Side-chain changes in a minibinder against a bacterial enamine/imine deaminase

The target, a bacterial enamine/imine deaminase: MNITQTDKAPAAIGPYSQAVVSDSVVYTSGQIPVDPATGELKTDIKEATHQSLTNLKNLLEASGSSLENTLKVNIFITDMDQFGAINEVYAEYFSTHKPARSCVAVKTLPKNAVIEIEAIARTK

The starting binder, 86 residues long: GSELRTPRGRALMKEVEKEFAAARKGGKAFYRSTFEDVMEAAKGYSGKERRAIEAATRESYKQALESRKRLIKRLIEEVVLERLAQ

Backbone model:
Amino acid sequence: MNITQTDKAPAAIGPYSQAVVSDSVVYTSGQIPVDPATGELKTDIKEATHQSLTNLKNLLEASGSSLENTLKVNIFITDMDQFGAINEVYAEYFSTHKPARSCVAVKTLPKNAVIEIEAIARTK
Amino acid sequence: GSELRTPRGRALMKEVEKEFAAARKGGKAFYRSTFEDVMEAAKGYSGKERRAIEAATRESYKQALESRKRLIKRLIEEVVLERLAQ
Repeated sequence: MNITQTDKAPAAIGPYSQAVVSDSVVYTSGQIPVDPATGELKTDIKEATHQSLTNLKNLLEASGSSLENTLKVNIFITDMDQFGAINEVYAEYFSTHKPARSCVAVKTLPKNAVIEIEAIARTK
Repeated sequence: GSELRTPRGRALMKEVEKEFAAARKGGKAFYRSTFEDVMEAAKGYSGKERRAIEAATRESYKQALESRKRLIKRLIEEVVLERLAQ
């Protein structure tokens, strides 16, 4: 079992890892829409979806995987009325390869983020 | 790399370093805020369990700050190399 650590996605602060790789399967932590260089938390839903998916992509790549090797995506949001806008951005990242997906609305997310995205993927 | 050590490269390093001051400050503030949130949440535990959570959080925070220094340095160097190529 390997622990992924990369500066290209937000650091894990607390008792958890950015991602874990075991038996050629990658399990990522949830990616909130913070820019790891600036610390800016994106609040516009389309900008936030781009940022979370960029963080996820970078984390998967650091784990020896990719968006194209993704099996399952879980999307957590705080307002289901924004799903259309989220889906529009999401399609840019998963245009050809389309993993299984859940999207649910929750009461709150860390730092009052508007979206959090996690994935399960195979290594390359 | 050797381009960064020339007089023009060193001057650009200083200039670009100043341009990253806001990003450096914003990122440090975000990670400190996150650390404080996790430490506050740890107060919901007691004894050995709380101490374990706090220790892990302090260690990960230290690592995050160091990782961030490396990220910012790399981004600065990339900008400088880009400008030197123009």

The site lay in the target's loops. Two binder helices met a stretch from target Gln5 to Pro15, which offered hydrophobic Ile13 and acidic Asp7, a second stretch from Ile32 to Gly39, and the positively charged Lys111. All structures and binding changes here were computed rather than measured, and reflect how a structure prediction model judged each variant's interface. Each variant was made by substitutions in the current lead, initially the starting binder.

With p.Phe30Val and p.Phe35Leu, predicted affinity fell sharply. Binder Phe30 had rested against target Val34, Gly39 and Lys111, while Phe35 only grazed target Ile13. The variant could not be placed reliably, so its contacts were unknown. Valine may have been too short to cover the surface under the Phe30 ring.

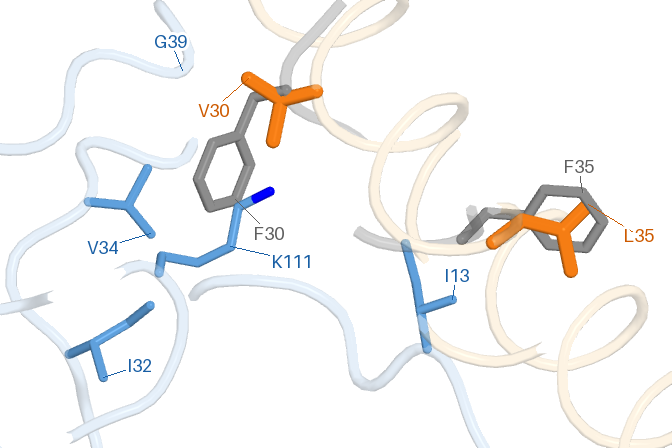
Substitutions p.Phe30Val and p.Phe35Leu overlaid on the lead's pose, with old side chains gray, new ones orange, and target residues, including Ile13, Val34 and Lys111, blue. Dashes in these pictures mark polar contacts in a single prediction; the description keeps to bonds found in a majority of the models.

The variant carrying p.Phe30Glu and p.Ser33Tyr came out far behind in the prediction, with no dependable binding arrangement. Glutamate put a charge where a ring had met target Val34, and bulky tyrosine replaced a serine that hydrogen-bonded to target Lys111. Either could have been costly.

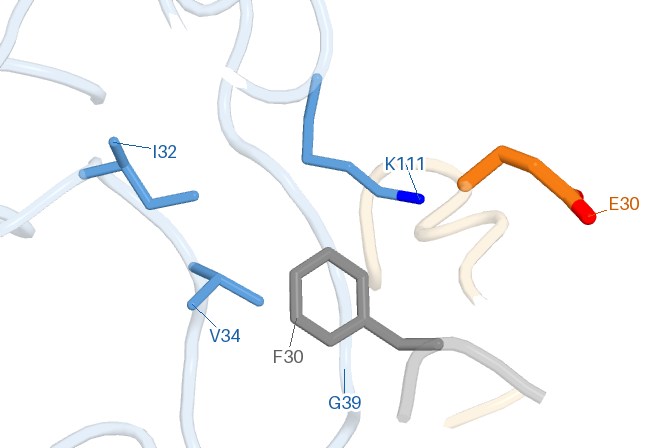
Substitution p.Phe30Glu overlaid on the lead's pose, near target Val34, Gly39 and Lys111.

Together, p.Tyr61Phe and p.Leu71Phe were predicted to be very harmful. Binder Tyr61 had touched target Ile13, and Leu71 had nestled against target Asp7, Pro36 and Ala37. No trustworthy complex emerged. A rigid ring may have fitted poorly in leucine's place, although the missing tyrosine hydroxyl could also have mattered.

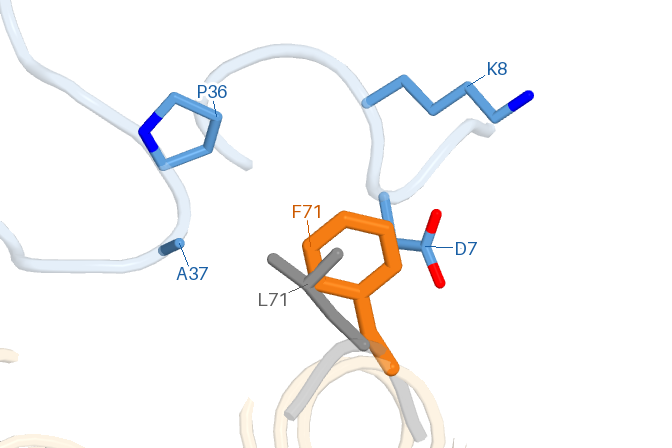
Substitution p.Leu71Phe overlaid on the lead's pose, beside target Asp7, Pro36 and Ala37.

At the same positions, p.Tyr61Val and p.Leu71Ile gave much lower predicted affinity, and the binder's placement was uncertain. Both new side chains branch close to the backbone, which changes their reach and suits helices less well. Being hydrophobic was apparently not enough.

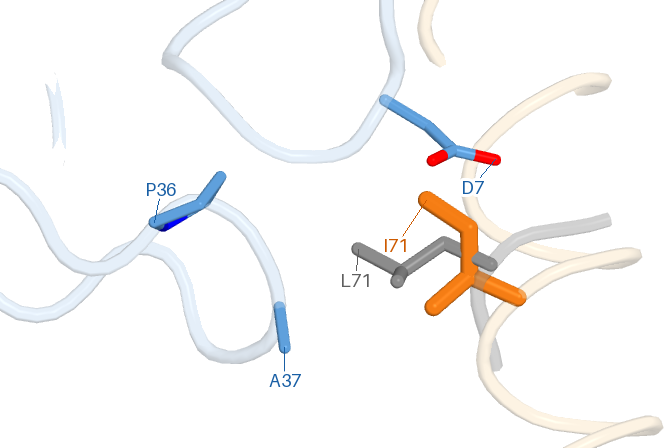
Substitution p.Leu71Ile with target Asp7, Pro36 and Ala37.

For p.Ala23Ser with p.Ser67Arg, the predicted effect was strongly negative. Serine kept alanine's contact with target Thr38, while arginine exchanged a faint contact with target Asp7 for a hydrogen bond to Gln5. Binder Ile53 also reached target Pro15. However, binder Tyr31 lost its hydrogen bond to the target's Ala11 backbone, and Leu71 left target Pro36, losses that perhaps outweighed the gains.

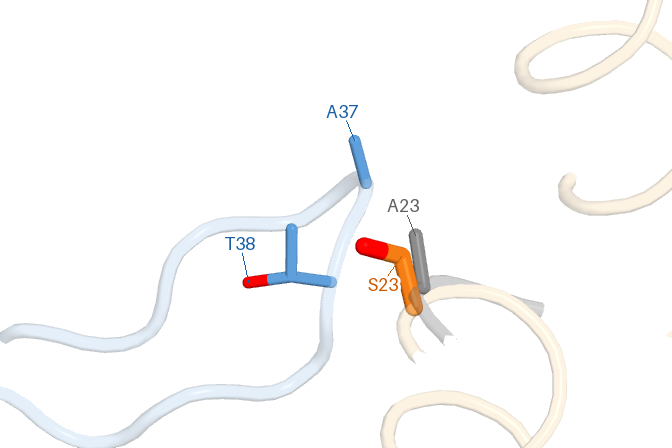
Substitution p.Ala23Ser beside target Ala37 and Thr38.

With p.Arg68Ile and p.Val79Ala, predicted affinity rose sharply, and both were carried forward in the current lead. Binder Arg68 had hydrogen-bonded to the backbone of target Pro36 and Ala37, which isoleucine merely brushed. Position 79 had no lasting target contact before or after, and binder Arg74 gained packing against target Lys8. These contacts did not readily explain the gain. Possibly arginine's bonds had not repaid the cost of stripping water from its charge.

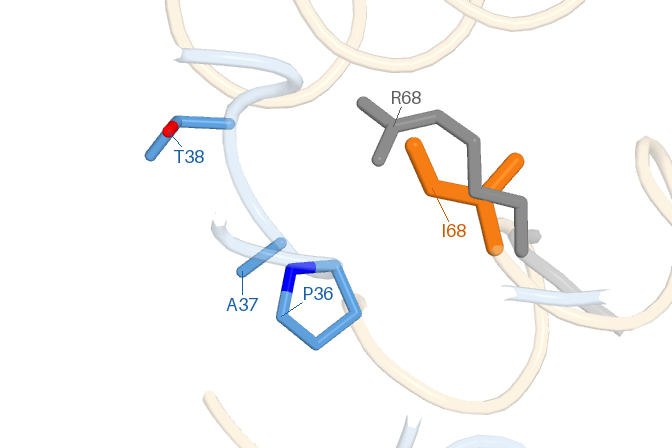
Substitution p.Arg68Ile near target Pro36, Ala37 and Thr38.

Introducing p.Phe30Thr and p.Leu71Lys put the variant far behind this new lead in the prediction, without a credible docked structure. Binder Phe30 had covered target Val34, and Leu71 had combined its packing with a backbone hydrogen bond to target Asp7. Polar replacements probably weakened both hydrophobic patches.

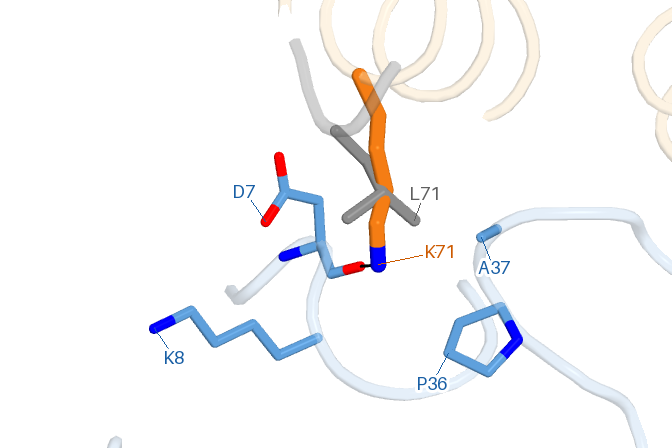
Substitution p.Leu71Lys among target Asp7, Lys8, Pro36 and Ala37.

The pair p.Gln63Arg and p.Ile72Pro was predicted to be severely harmful. Binder Gln63 had hydrogen-bonded to target Gln5, and Ile72 had leaned on target Ala37, but the new contacts could not be established. Proline lacks a backbone amide hydrogen and may have disrupted the second helix.

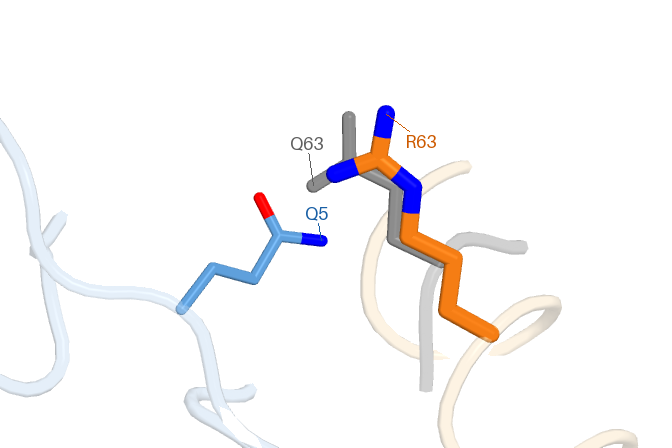
Substitution p.Gln63Arg next to target Gln5.

After p.Phe35Ile and p.Ala64Val, predicted affinity fell steeply, and no reliable placement was found. Binder Ala64 had sat against target Ile13, which Phe35 scarcely reached. Where a lone methyl group already meets the target, there may be little room for valine.

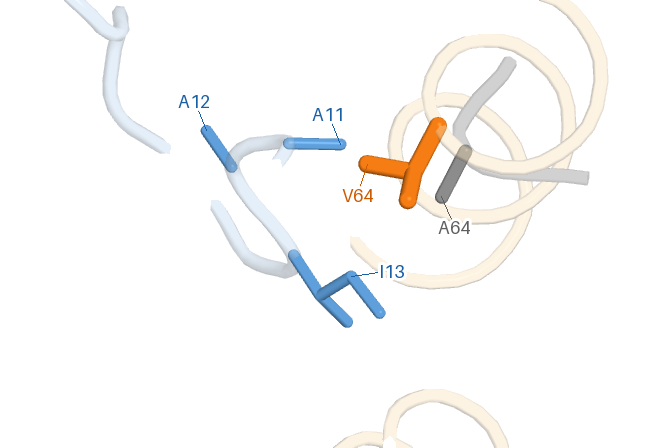
Substitution p.Ala64Val overlaid on the lead's pose, by target Ala11, Ala12 and Ile13.

Combining p.Gly27Lys with p.Phe30Leu had a large negative predicted effect. Binder Gly27 had shared a hydrogen bond with target Thr38, backbone to backbone. Lysine instead bonded to the target's Pro36 backbone and lay along Pro36 to Thr38. Leucine kept target Val34 and Gly39 but lost Lys111. Binder Leu71 and Ile72 also let go of the loop bearing target Ala37, suggesting that added bulk had shifted the fit.

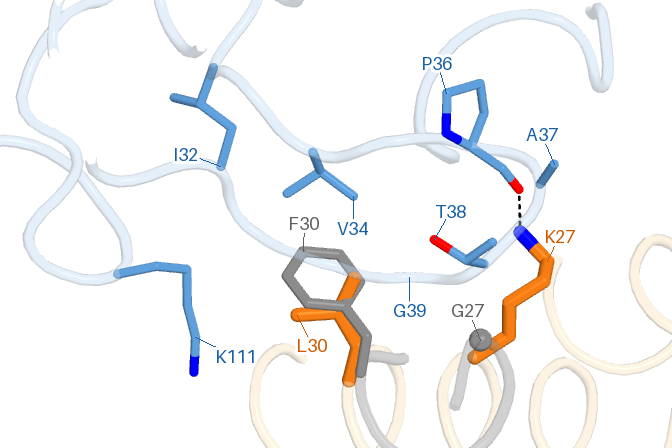
Substitutions p.Gly27Lys and p.Phe30Leu with target Val34, Pro36 to Gly39, and Lys111.

The variant with p.Ile68Leu and p.Ile72Tyr came out ahead in the prediction and became the current lead, retaining Ala79. Leucine settled against target Ala37, where isoleucine had made only glancing contact. Tyrosine preserved position 72's packing on that alanine and added a hydrogen bond to its backbone. A closer fit around target Ala37 plausibly outweighed the loss of binder Ala23's packing on target Thr38, though neither substitution could be credited alone.

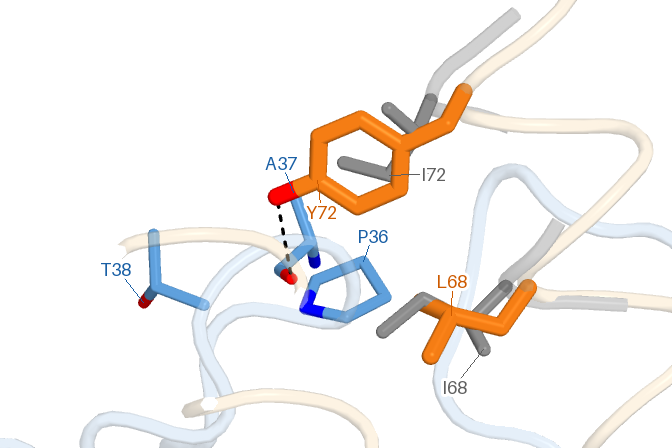
Substitutions p.Ile68Leu and p.Ile72Tyr beside target Pro36, Ala37 and Thr38.

With p.Tyr31Ala and p.Tyr72Phe, predicted affinity was far lower than the current lead's. Binder Tyr31 had covered target Ala11 and Ile13 and bonded to the Ala11 backbone, whereas alanine hardly reached Ile13. Phenylalanine stayed on target Ala37 but had no hydroxyl for the hydrogen bond. Binder Ser60 traded packing on target Ile13 for a bond to the Ala12 backbone, and binder Arg74 stopped packing against target Lys8. Losing both tyrosines' bonds was a likely cost.

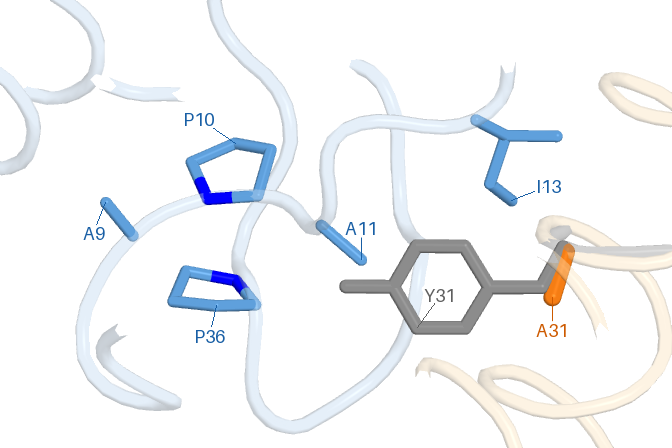
Substitution p.Tyr31Ala near target Pro10, Ala11 and Ile13.

Substitutions p.Ala64Asn and p.Leu71Ala were predicted to be highly harmful, and left the binding geometry unresolved. Asparagine may have crowded target Ile13 with a polar group, while alanine probably could not fill leucine's space between target Asp7 and Pro36.

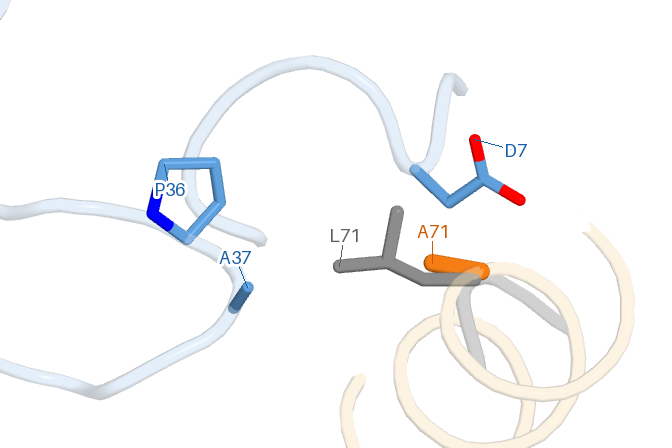
Substitution p.Leu71Ala overlaid on the lead's pose, with target Asp7, Pro36 and Ala37.

When p.Phe30Tyr accompanied p.Ser60Lys, predicted affinity fell. Tyrosine kept the ring's contacts with target Val34, Gly39 and Lys111, and binder Thr34 gained a hydrogen bond to that lysine. Binder Ser60 had touched target Ile13 and bonded to the Gly14 backbone, but its replacement reached the backbone of target Tyr16 instead. Binder Ala56 and Thr57 lost target Pro15 and Gly14, as though the longer side chain had displaced that loop.

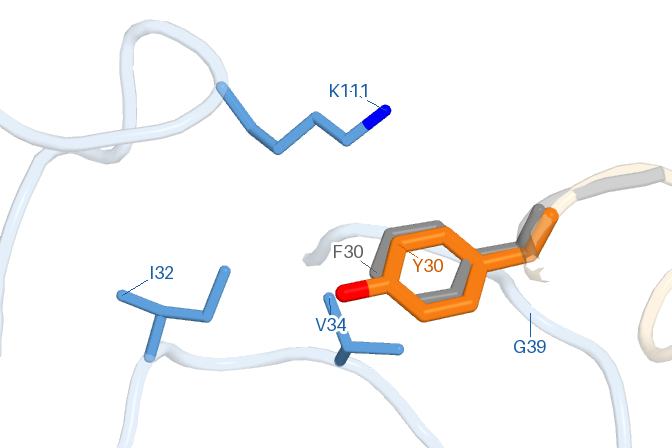
Substitution p.Phe30Tyr among target Ile32, Val34, Gly39 and Lys111.

The predicted effect of p.Tyr31Pro with p.Leu71Met was strongly negative. Proline retained target Ile13 but lost Ala11, and methionine kept leucine's packing without the backbone bond to target Asp7. The first helix seemed to shift, perhaps distorted by proline: binder Phe30 left target Lys111 and picked up Pro10 and Ala11, while binder Arg24 replaced Gly27 in bonding to the target's Thr38 backbone.

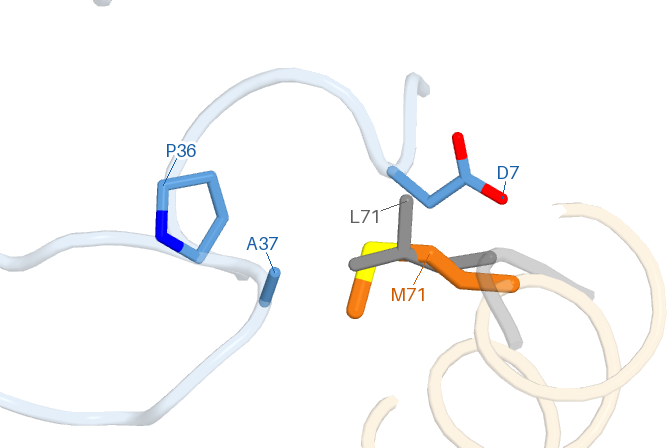
Substitution p.Leu71Met beside target Asp7, Pro36 and Ala37.

A variant bearing p.Ala23His and p.Ser60Asn came out behind in the prediction. Histidine made fuller contact with target Thr38 than alanine had, and asparagine reproduced serine's contacts with target Ile13 and Gly14. Yet binder Ala56 and Thr57 parted from target Pro15 and Gly14. A larger residue may thus have preserved its own hydrogen bond at its neighbours' expense.

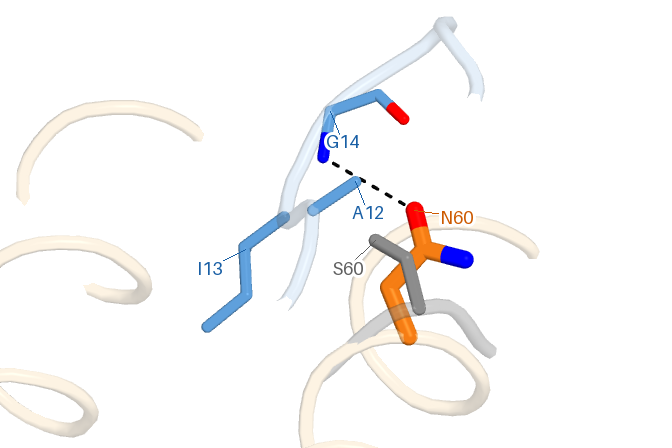
Substitution p.Ser60Asn with target Ala12, Ile13 and Gly14.

For p.Ser60Gly and p.Arg70Gly, predicted affinity was lower. Without its hydroxyl, binder position 60 lost the bond to target Gly14 and only skimmed Ala12 and Ile13, and binder Thr57 also lost target Gly14. Position 70 remained in marginal contact with target Asp7. The glycines may additionally have loosened the helix.

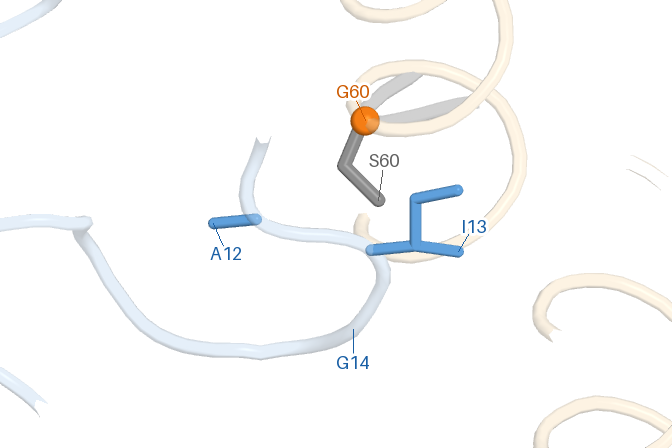
Substitution p.Ser60Gly near target Ala12, Ile13 and Gly14.

Pairing p.Phe30Glu with p.Arg70Tyr made predicted affinity fall greatly, and no convincing complex was obtained. Binder Arg70 had only brushed target Asp7, so the likelier cause was a carboxylate replacing the ring beside target Val34. Nearby target Lys111 apparently could not compensate.

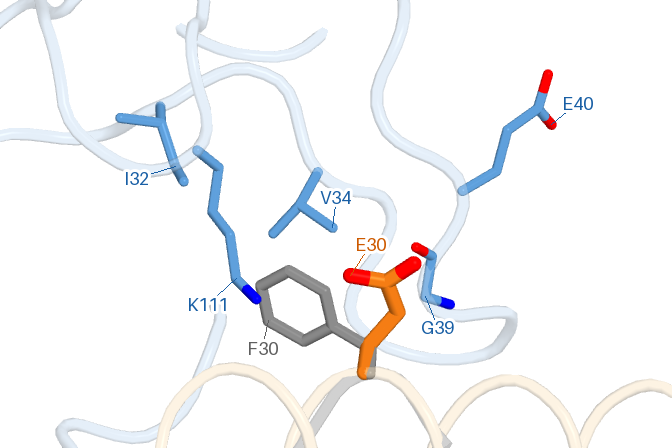
Substitution p.Phe30Glu overlaid on the lead's pose, near target Val34, Gly39, Glu40 and Lys111.

The best design overall carried p.Arg68Leu, p.Ile72Tyr and p.Val79Ala. Its interface was confidently modelled, and its predicted affinity was far higher than the starting binder's.

The final sequence: GSELRTPRGRALMKEVEKEFAAARKGGKAFYRSTFEDVMEAAKGYSGKERRAIEAATRESYKQALESLKRLYKRLIEEAVLERLAQ

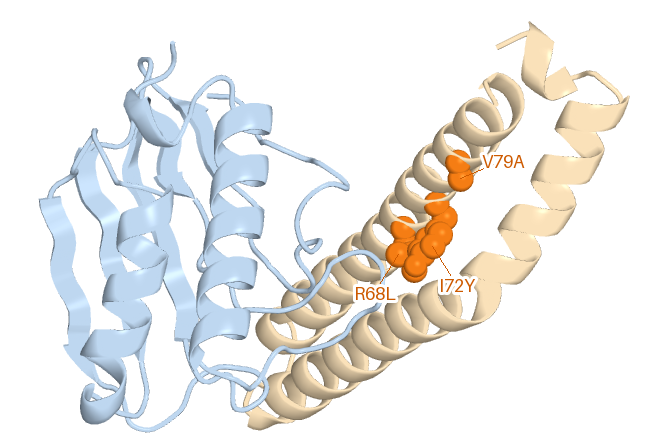
The whole final complex, with the target pale blue, the binder pale orange, and side chains that differ from the start as orange spheres.

Because substitutions came in pairs, the preferences at single positions remained inferences. On the binder's first helix, the predictions favored glycine at 27 for a close approach to target Thr38, an aromatic ring at 30 over target Val34, Gly39 and Lys111, and tyrosine at 31 to cover target Ile13 and bond to the Ala11 backbone. Binder Ser33 and Asp37 supplied a hydrogen bond and a salt bridge to target Lys111, while Thr34 rested on target Ile13.

On the second helix, the predictions favored small residues along target Ile13 to Pro15: Ala56, Thr57, Ala64 and a hydrogen-bonding Ser60. Around target Ala37, they preferred leucines at 68 and 71, with tyrosine at 72 offering both a ring and a hydroxyl. Binder Gln63 and Arg74 provided polar partners for target Gln5 and Asp7.

The changes to avoid, according to the predictions, were charged or smaller residues at binder position 30, a different shape at 71, extra bulk at 27 or 64, replacement of Ser60 or Tyr31, and proline within the contacting helices. The modelled target favored closely fitted nonpolar side chains, supported by hydrogen bonds from uncharged groups to its exposed loop backbone.